Engineer: The target is an SH3b domain-containing protein from Parageobacillus caldoxylosilyticus, possibly just one domain of it.

Target sequence: MKHKNTILKQVRKEYKNKEYTFEELKPFRMVSTSQLTVRQTNKKNTKAIDTLHFGQVVRVIEKRKNWTFVAYQKEDGEVVKGWVLTRYLEKLTK

Starting binder, a helical minibinder: LNFELLSMAREVLKFLKKYGFSRRVSLRVLKLFYRYAKSPKSIARFIEKLNKFLDKEYKKNPKGKSNAKKFIKELEKYFRKIFQ

Modelled complex:
Amino acid sequence: MKHKNTILKQVRKEYKNKEYTFEELKPFRMVSTSQLTVRQTNKKNTKAIDTLHFGQVVRVIEKRKNWTFVAYQKEDGEVVKGWVLTRYLEKLTK
Amino acid sequence: LNFELLSMAREVLKFLKKYGFSRRVSLRVLKLFYRYAKSPKSIARFIEKLNKFLDKEYKKNPKGKSNAKKFIKELEKYFRKIFQ
Repeated sequence: MKHKNTILKQVRKEYKNKEYTFEELKPFRMVSTSQLTVRQTNKKNTKAIDTLHFGQVVRVIEKRKNWTFVAYQKEDGEVVKGWVLTRYLEKLTK
Repeated sequence: LNFELLSMAREVLKFLKKYGFSRRVSLRVLKLFYRYAKSPKSIARFIEKLNKFLDKEYKKNPKGKSNAKKFIKELEKYFRKIFQ
């Protein structure tokens, strides 16, 4: 209850009756698989540092053919960066 | 995209799971949400577009249509509470 009023004020202030543009959504991707392993490097046999879940949104930092380097914020506020398989990232546009 | 929109998207995903929607349909619904979730008026447009999408998706599936209507009612209730 106590956080809902603040969220409403912030949403109204930040997004005055506008749709997100293509350019605003272009840097972001949504995880399209149940569990997506985040790795330290762009290789399968390297250390897993986190797991993303269906519907989570990440920011693309660097895209390669099979691997994409992403940034996202965890619920505790920590920013995580790592490599994920490109095939499991969906564009938010179209 | 800010943290508050991501929180609302998590709630939309919870409702999608509760009502048993497929991953394909759920992905499309979340894409609609992110496109229209900028303001209270944009949420109304999200609900409108969502109704059209789910009506089309379950055109020949009365049980699916009934389920989708319940899902949309729950979403409307959630958003009314958030945007009061």

Where does it sit?

Analyst: It spans the target's helical region around Val11 and Tyr15, the loop carrying Tyr20, and a surface formed by Phe28, Met30, Phe54 and Val57, with Glu90 nearby. All structures and effects here come from computer prediction, not measurement.

Engineer: The first round is Lys38Gln. This binder loop lysine lies against the target's Glu19 and Tyr20 and forms a salt bridge with Glu24. What happens?

Analyst: The variant is about as good a predicted binder, so the starting design remains the parent sequence. Glutamine keeps only the Tyr20 contact, suggesting that the salt bridge adds little.

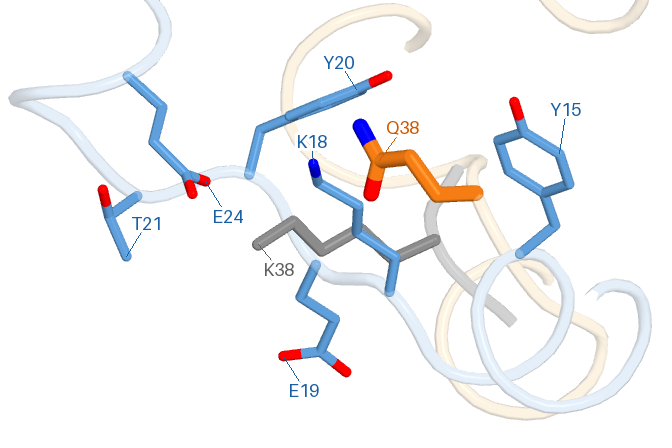
Lys38Gln near target Glu19, Tyr20 and Glu24, with the old side chain gray, the new one orange and target residues blue. Dashes in these pictures mark polar contacts in a single prediction; the text follows the consensus of the predictions, so the two can differ.

Engineer: And Lys38Arg, replacing that same lysine?

Analyst: That is a far better predicted binder and becomes the parent sequence. Arginine rests against the target's Tyr20, Phe22 and Leu25. Its backbone hydrogen-bonds to that of Tyr20, and its side chain bonds to that backbone too. Its long stem and hydrogen-bonding tip probably anchor the loop.

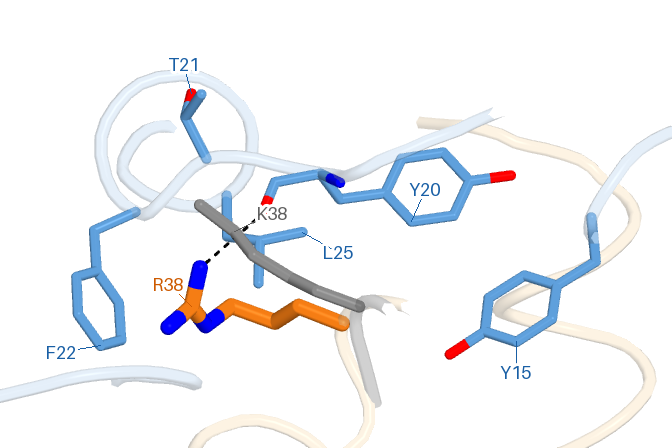
Lys38Arg with target Tyr20, Phe22 and Leu25.

Engineer: What about Lys31Ala? This lysine in the binder's second helix touches target Met30 and pairs with Glu90.

Analyst: The result is a far poorer predicted binder. Alanine only grazes the target's Met30 and Leu92, and the binder shifts. Losing both the charge pair and the lysine's nonpolar stem is the likely cost.

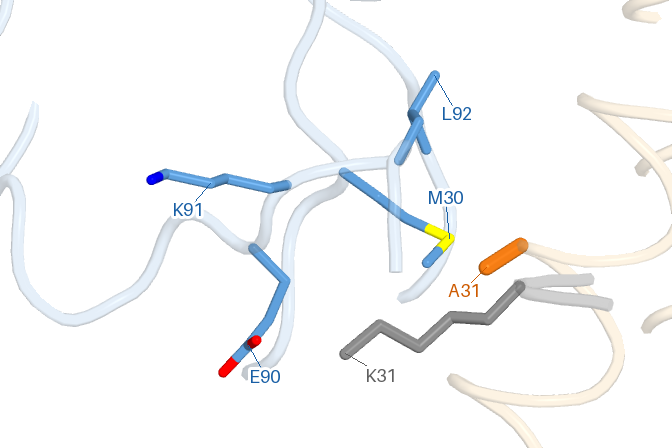
Lys31Ala with target Met30, Glu90 and Leu92.

Engineer: Phe3Trp changes a first-helix residue that only brushes target Gln10. How does it fare?

Analyst: It is a far poorer predicted binder. Tryptophan finds no consistent partner, and the binder's Glu4 loses contact with target Val11. These small changes don't explain so large a drop.

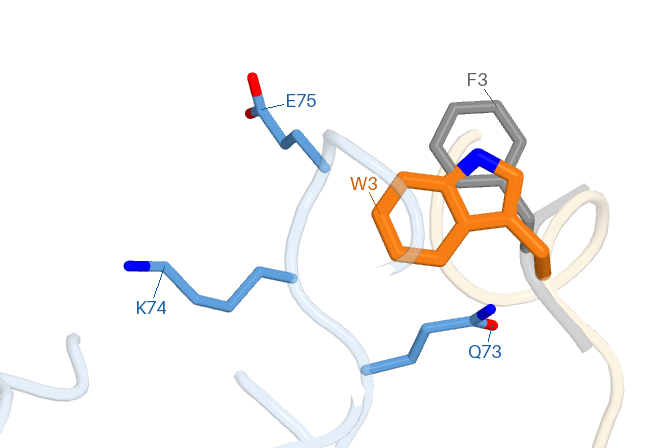
Phe3Trp with target Gln73, Lys74 and Glu75.

Engineer: Next is Leu13Val/Lys31Arg/Arg38Tyr. Leu13 touches the target's Phe54 and Gly55, Lys31 its Met30 and Glu90, and Arg38 its Tyr20, Phe22 and Leu25.

Analyst: Together they make a far poorer predicted binder, and it sits differently. Valine keeps only Phe54, while Arg31 still pairs with Glu90. Tyr38 meets the target's Tyr15, Lys18 and Tyr20 without arginine's hydrogen bonds. That loss is a plausible cause, but this round can't separate the mutations.

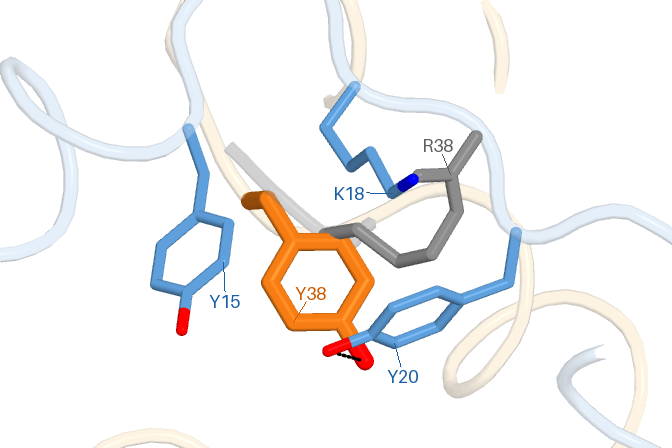
Arg38Tyr with target Tyr15, Lys18 and Tyr20.

Engineer: What does Arg23Asp do? This second-helix arginine lies against the target's Thr33, Ser34 and Phe54.

Analyst: It leaves the design a comparable predicted binder, and the parent sequence stands. Aspartate touches only Phe54. Since even reversing the charge is tolerated, the arginine seems to contribute little.

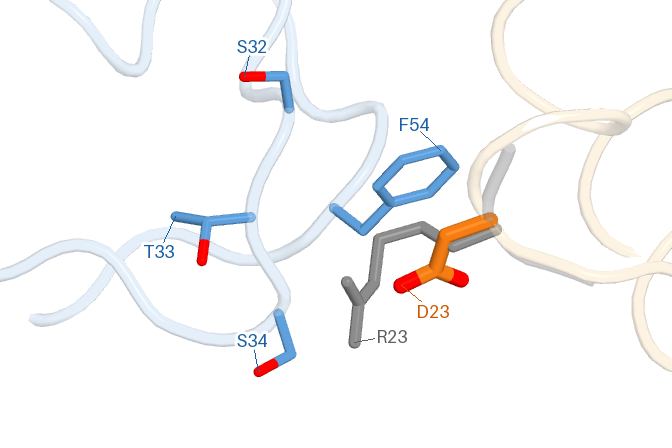
Arg23Asp with target Thr33, Ser34 and Phe54.

Engineer: And Lys14Arg/Arg23Gln/Tyr34Asn? Lys14 has no regular target contact, Arg23 is as before, and Tyr34 leans on target Leu92.

Analyst: This is a far poorer predicted binder, with no reliable placement from which to read contacts. Removing the binder's aromatic ring at 34 may uncover a nonpolar patch, though the other mutations could also matter.

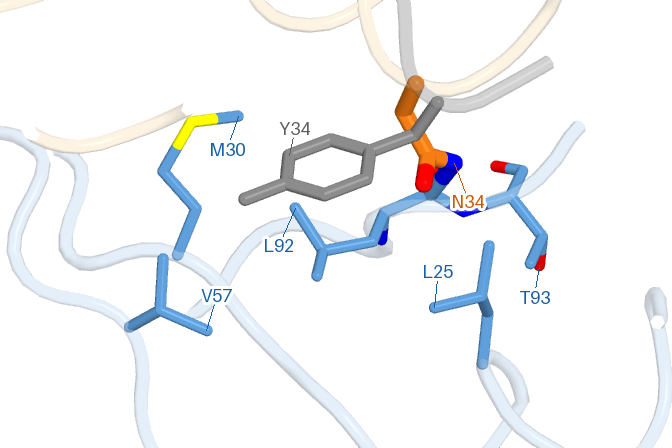
Tyr34Asn with target Leu25, Met30, Val57 and Leu92.

Engineer: How about Ser26Gly? The serine, in the second helix, sits against target Phe54.

Analyst: Glycine there gives a far poorer predicted binder. It hardly reaches Phe54, and its flexibility may also loosen the helix.

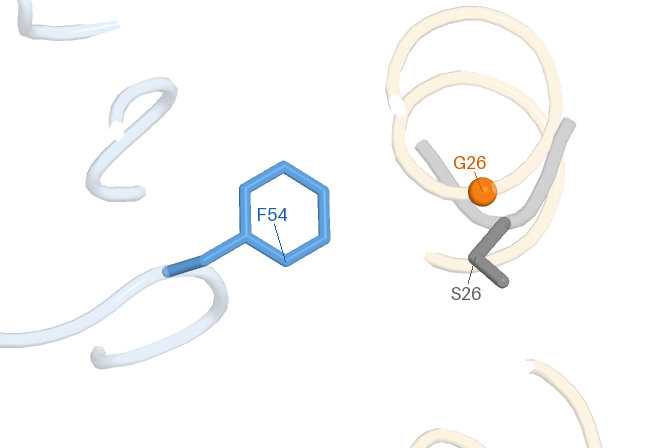
Ser26Gly with target Phe54.

Engineer: Then Arg23Lys/Leu30His/Lys31Ile, all along that helix. Arg23 and Lys31 have their earlier partners, and the binder's Leu30 contacts the target's Met30 and Phe54.

Analyst: Again we get a far poorer predicted binder, and its position is uncertain. Histidine brings polarity to a greasy patch and isoleucine cannot pair with Glu90, so either could contribute.

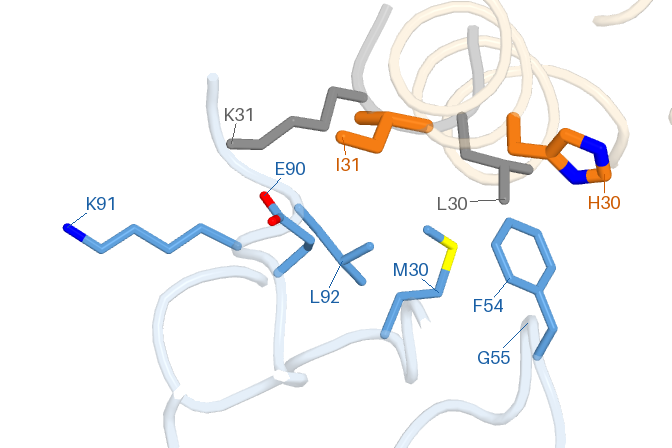
Leu30His and Lys31Ile with target Met30, Phe54 and Glu90.

Engineer: Ile82Gln is in the binder's fourth helix, where isoleucine touches the target's Leu8 and Val11. Does it matter?

Analyst: The variant is neither a better nor a poorer predicted binder, and isn't kept. Glutamine makes no lasting target contact, so this edge of the interface appears forgiving.

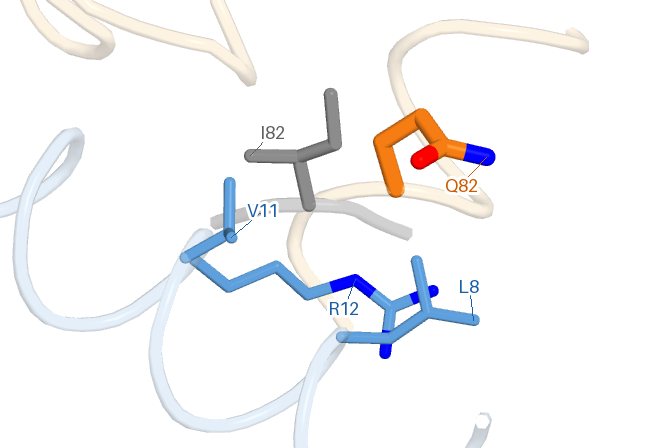
Ile82Gln with target Leu8, Val11 and Arg12.

Engineer: What about Leu30Ile/Arg38Met/Ile82Asp? Those residues respectively meet the target's Met30 and Phe54, its Tyr20 region, and its Leu8 and Val11.

Analyst: The combination is a far poorer predicted binder, with no trustworthy arrangement of the complex. Methionine lacks arginine's hydrogen-bonding tip, but blame can't be assigned from this round.

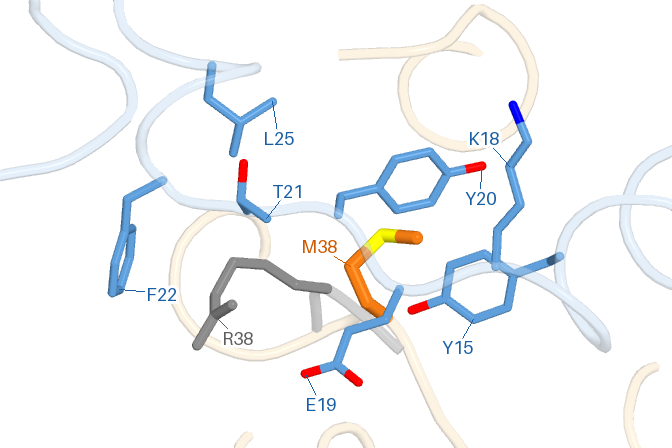
Arg38Met with target Tyr20, Phe22 and Leu25.

Engineer: Next is Asn2Met/Glu4Asn/Arg35Asp. Asn2 and Glu4 both hydrogen-bond to target Tyr20. Glu4 also touches the target's Val11, Tyr15 and like-charged Glu14, while Arg35 touches its Phe22.

Analyst: It comes out a poorer predicted binder. Methionine reaches the target's Tyr20, Glu24, Leu25 and Phe28, Asn4 hydrogen-bonds to Glu14 and the Gln10 backbone, and Asp35 moves to Thr93. Several of these contacts look helpful, so the losses at Tyr20 or Phe22 may outweigh them.

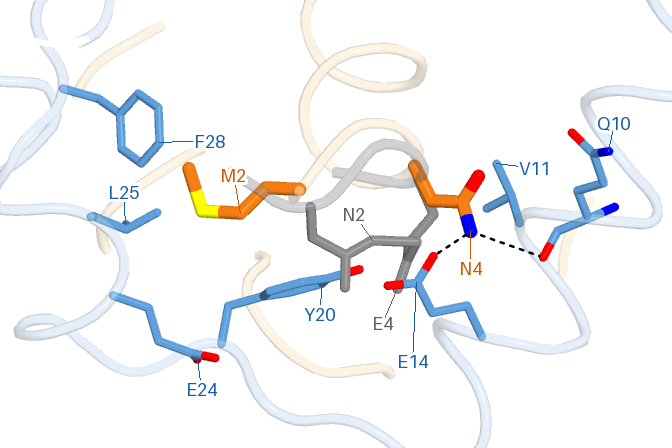
Asn2Met and Glu4Asn with target Glu14, Tyr20, Leu25 and Phe28.

Engineer: And Arg38Ile, replacing the arginine that bonds to target Tyr20?

Analyst: That makes a far poorer predicted binder. The binder shifts, and isoleucine touches the target's Tyr15, Lys18, Glu19 and Tyr20, leaving Phe22 and Leu25. Nonpolar contact apparently cannot replace arginine's reach and hydrogen bonds.

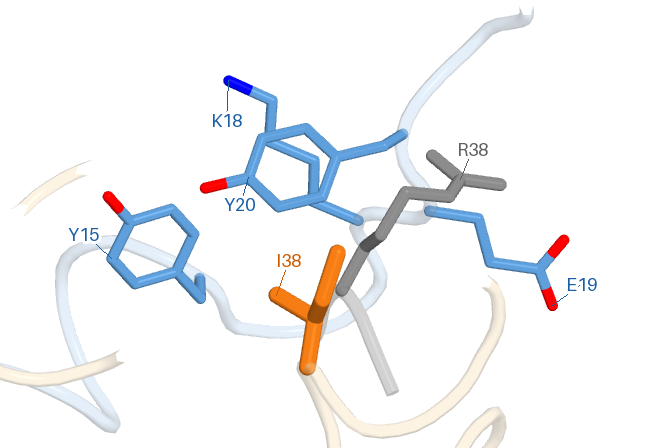
Arg38Ile with target Tyr15, Lys18, Glu19 and Tyr20.

Engineer: What does Leu30Ile do alone, where leucine meets the target's Met30 and Phe54?

Analyst: Even alone, it yields a far poorer predicted binder. Isoleucine loses Phe54, and the binder's Leu27 and Lys31 come away from target Met30. Branching close to the backbone probably spoils the fit, despite the similar size and greasiness.

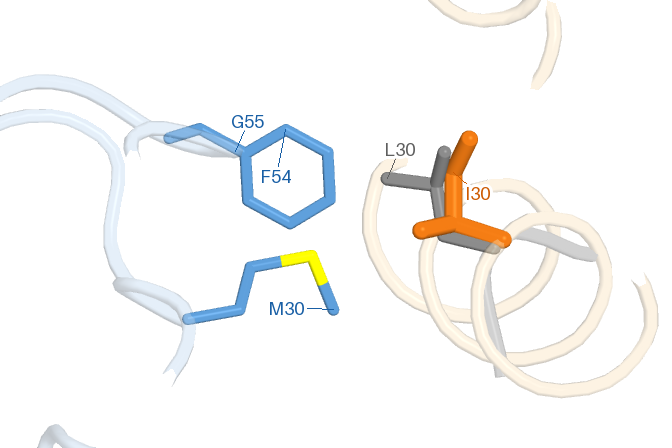
Leu30Ile with target Met30, Phe54 and Gly55.

Engineer: Leu5His alters a first-helix leucine resting on the target's Tyr20 and Leu25. What follows?

Analyst: The design is a poorer predicted binder. Histidine scarcely contacts Tyr20, loses Leu25, and the binder moves. The ring is probably too polar for this spot.

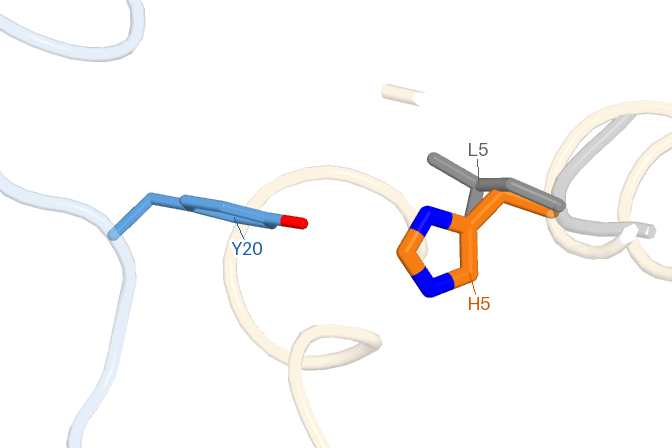
Leu5His with target Tyr20.

Engineer: And Arg38Tyr by itself, at the contact with target Tyr20, Phe22 and Leu25?

Analyst: It is a far poorer predicted binder that cannot be placed reliably. This mutation could therefore account for the drop in round five, probably because a rigid ring cannot reproduce arginine's fit against the Tyr20 backbone.

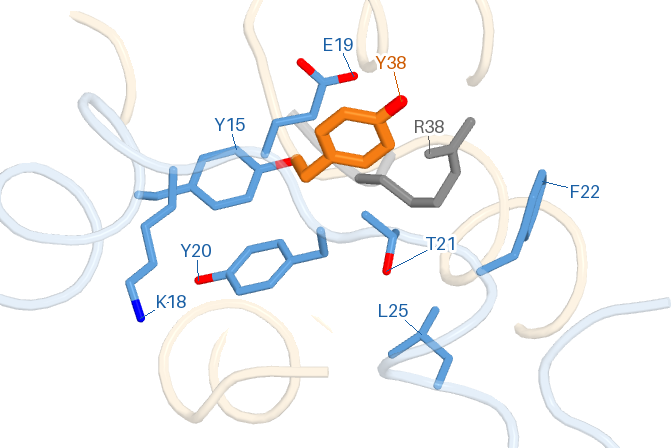
Arg38Tyr with target Tyr20, Phe22 and Leu25.

Engineer: Now Asn2Ile/Leu5Phe/Arg23Asn. Asn2 bonds to target Tyr20, Leu5 touches Tyr20 and Leu25, and Arg23 touches Thr33, Ser34 and Phe54.

Analyst: This is a better predicted binder and becomes the parent sequence. Isoleucine contacts the target's Tyr20, Glu24 and Phe28. Phenylalanine keeps leucine's partners and adds Tyr15, while Asn23 hydrogen-bonds to Ser34 and retains Phe54. Fuller coverage of the aromatic patch may explain the gain, though no mutation is isolated.

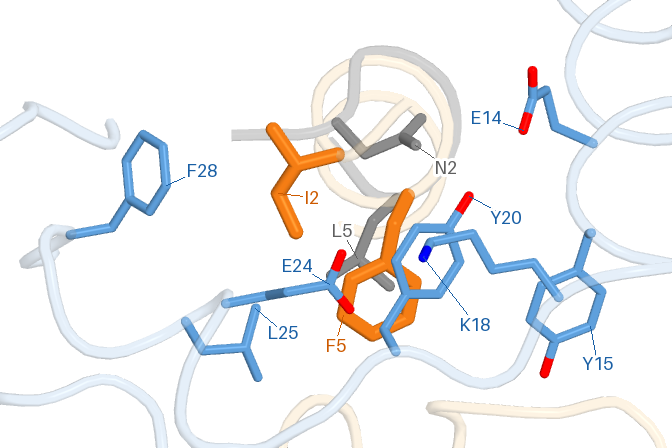
Asn2Ile and Leu5Phe with target Tyr15, Tyr20, Leu25 and Phe28.

Engineer: What about Phe83Leu? This fourth-helix phenylalanine lies against target Tyr15.

Analyst: Leucine makes it a better predicted binder, and is carried forward. It still touches Tyr15, while the binder's Gln84 gains a backbone hydrogen bond to target Lys16 and its Tyr34 reaches target Leu25. The smaller side chain may let the binder settle more snugly.

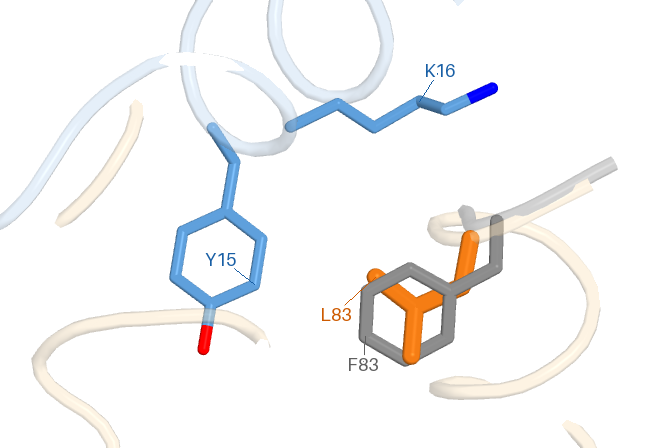
Phe83Leu with target Tyr15 and Lys16.

Engineer: Which design is best overall?

Analyst: That one, carrying Asn2Ile/Leu5Phe/Arg23Asn/Lys38Arg/Phe83Leu. It is a far better predicted binder than the start, with a confidently modelled interface.

Final sequence: LIFEFLSMAREVLKFLKKYGFSNRVSLRVLKLFYRYARSPKSIARFIEKLNKFLDKEYKKNPKGKSNAKKFIKELEKYFRKILQ

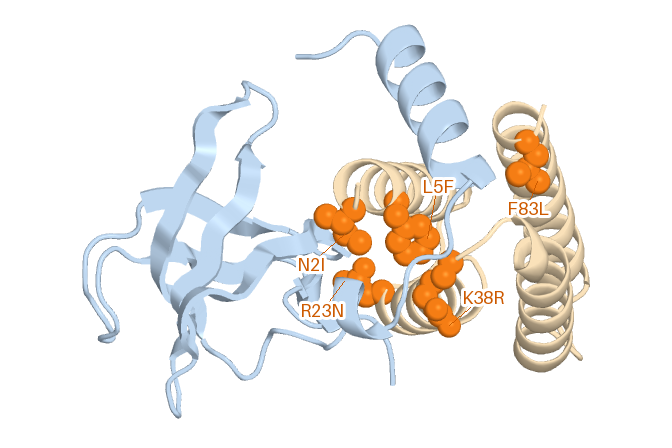
The final complex, with the target pale blue, the binder pale orange and side chains that differ from the start as orange spheres.

Engineer: So what does this target want from a binder?

Analyst: The predictions favor arginine at binder position 38, reaching the target's Tyr20 backbone, Phe22 and Leu25. Along the second helix, they favor Ser26 and Leu30 facing the target's Phe54 and Met30, and Lys31 pairing with Glu90.

They also favor nonpolar side chains over the target's aromatic patch: leucine at binder position 83 against Tyr15, and Ile2 and Phe5 around Tyr20, though that pair is supported only in combination with Asn23. Binder positions 23 and 82 tolerate the polar replacements tried singly.

They disfavor isoleucine or tyrosine at 38, isoleucine at 30, alanine at 31, glycine at 26, histidine at 5 and tryptophan at 3. At the central positions, shape appears to count as much as chemical class.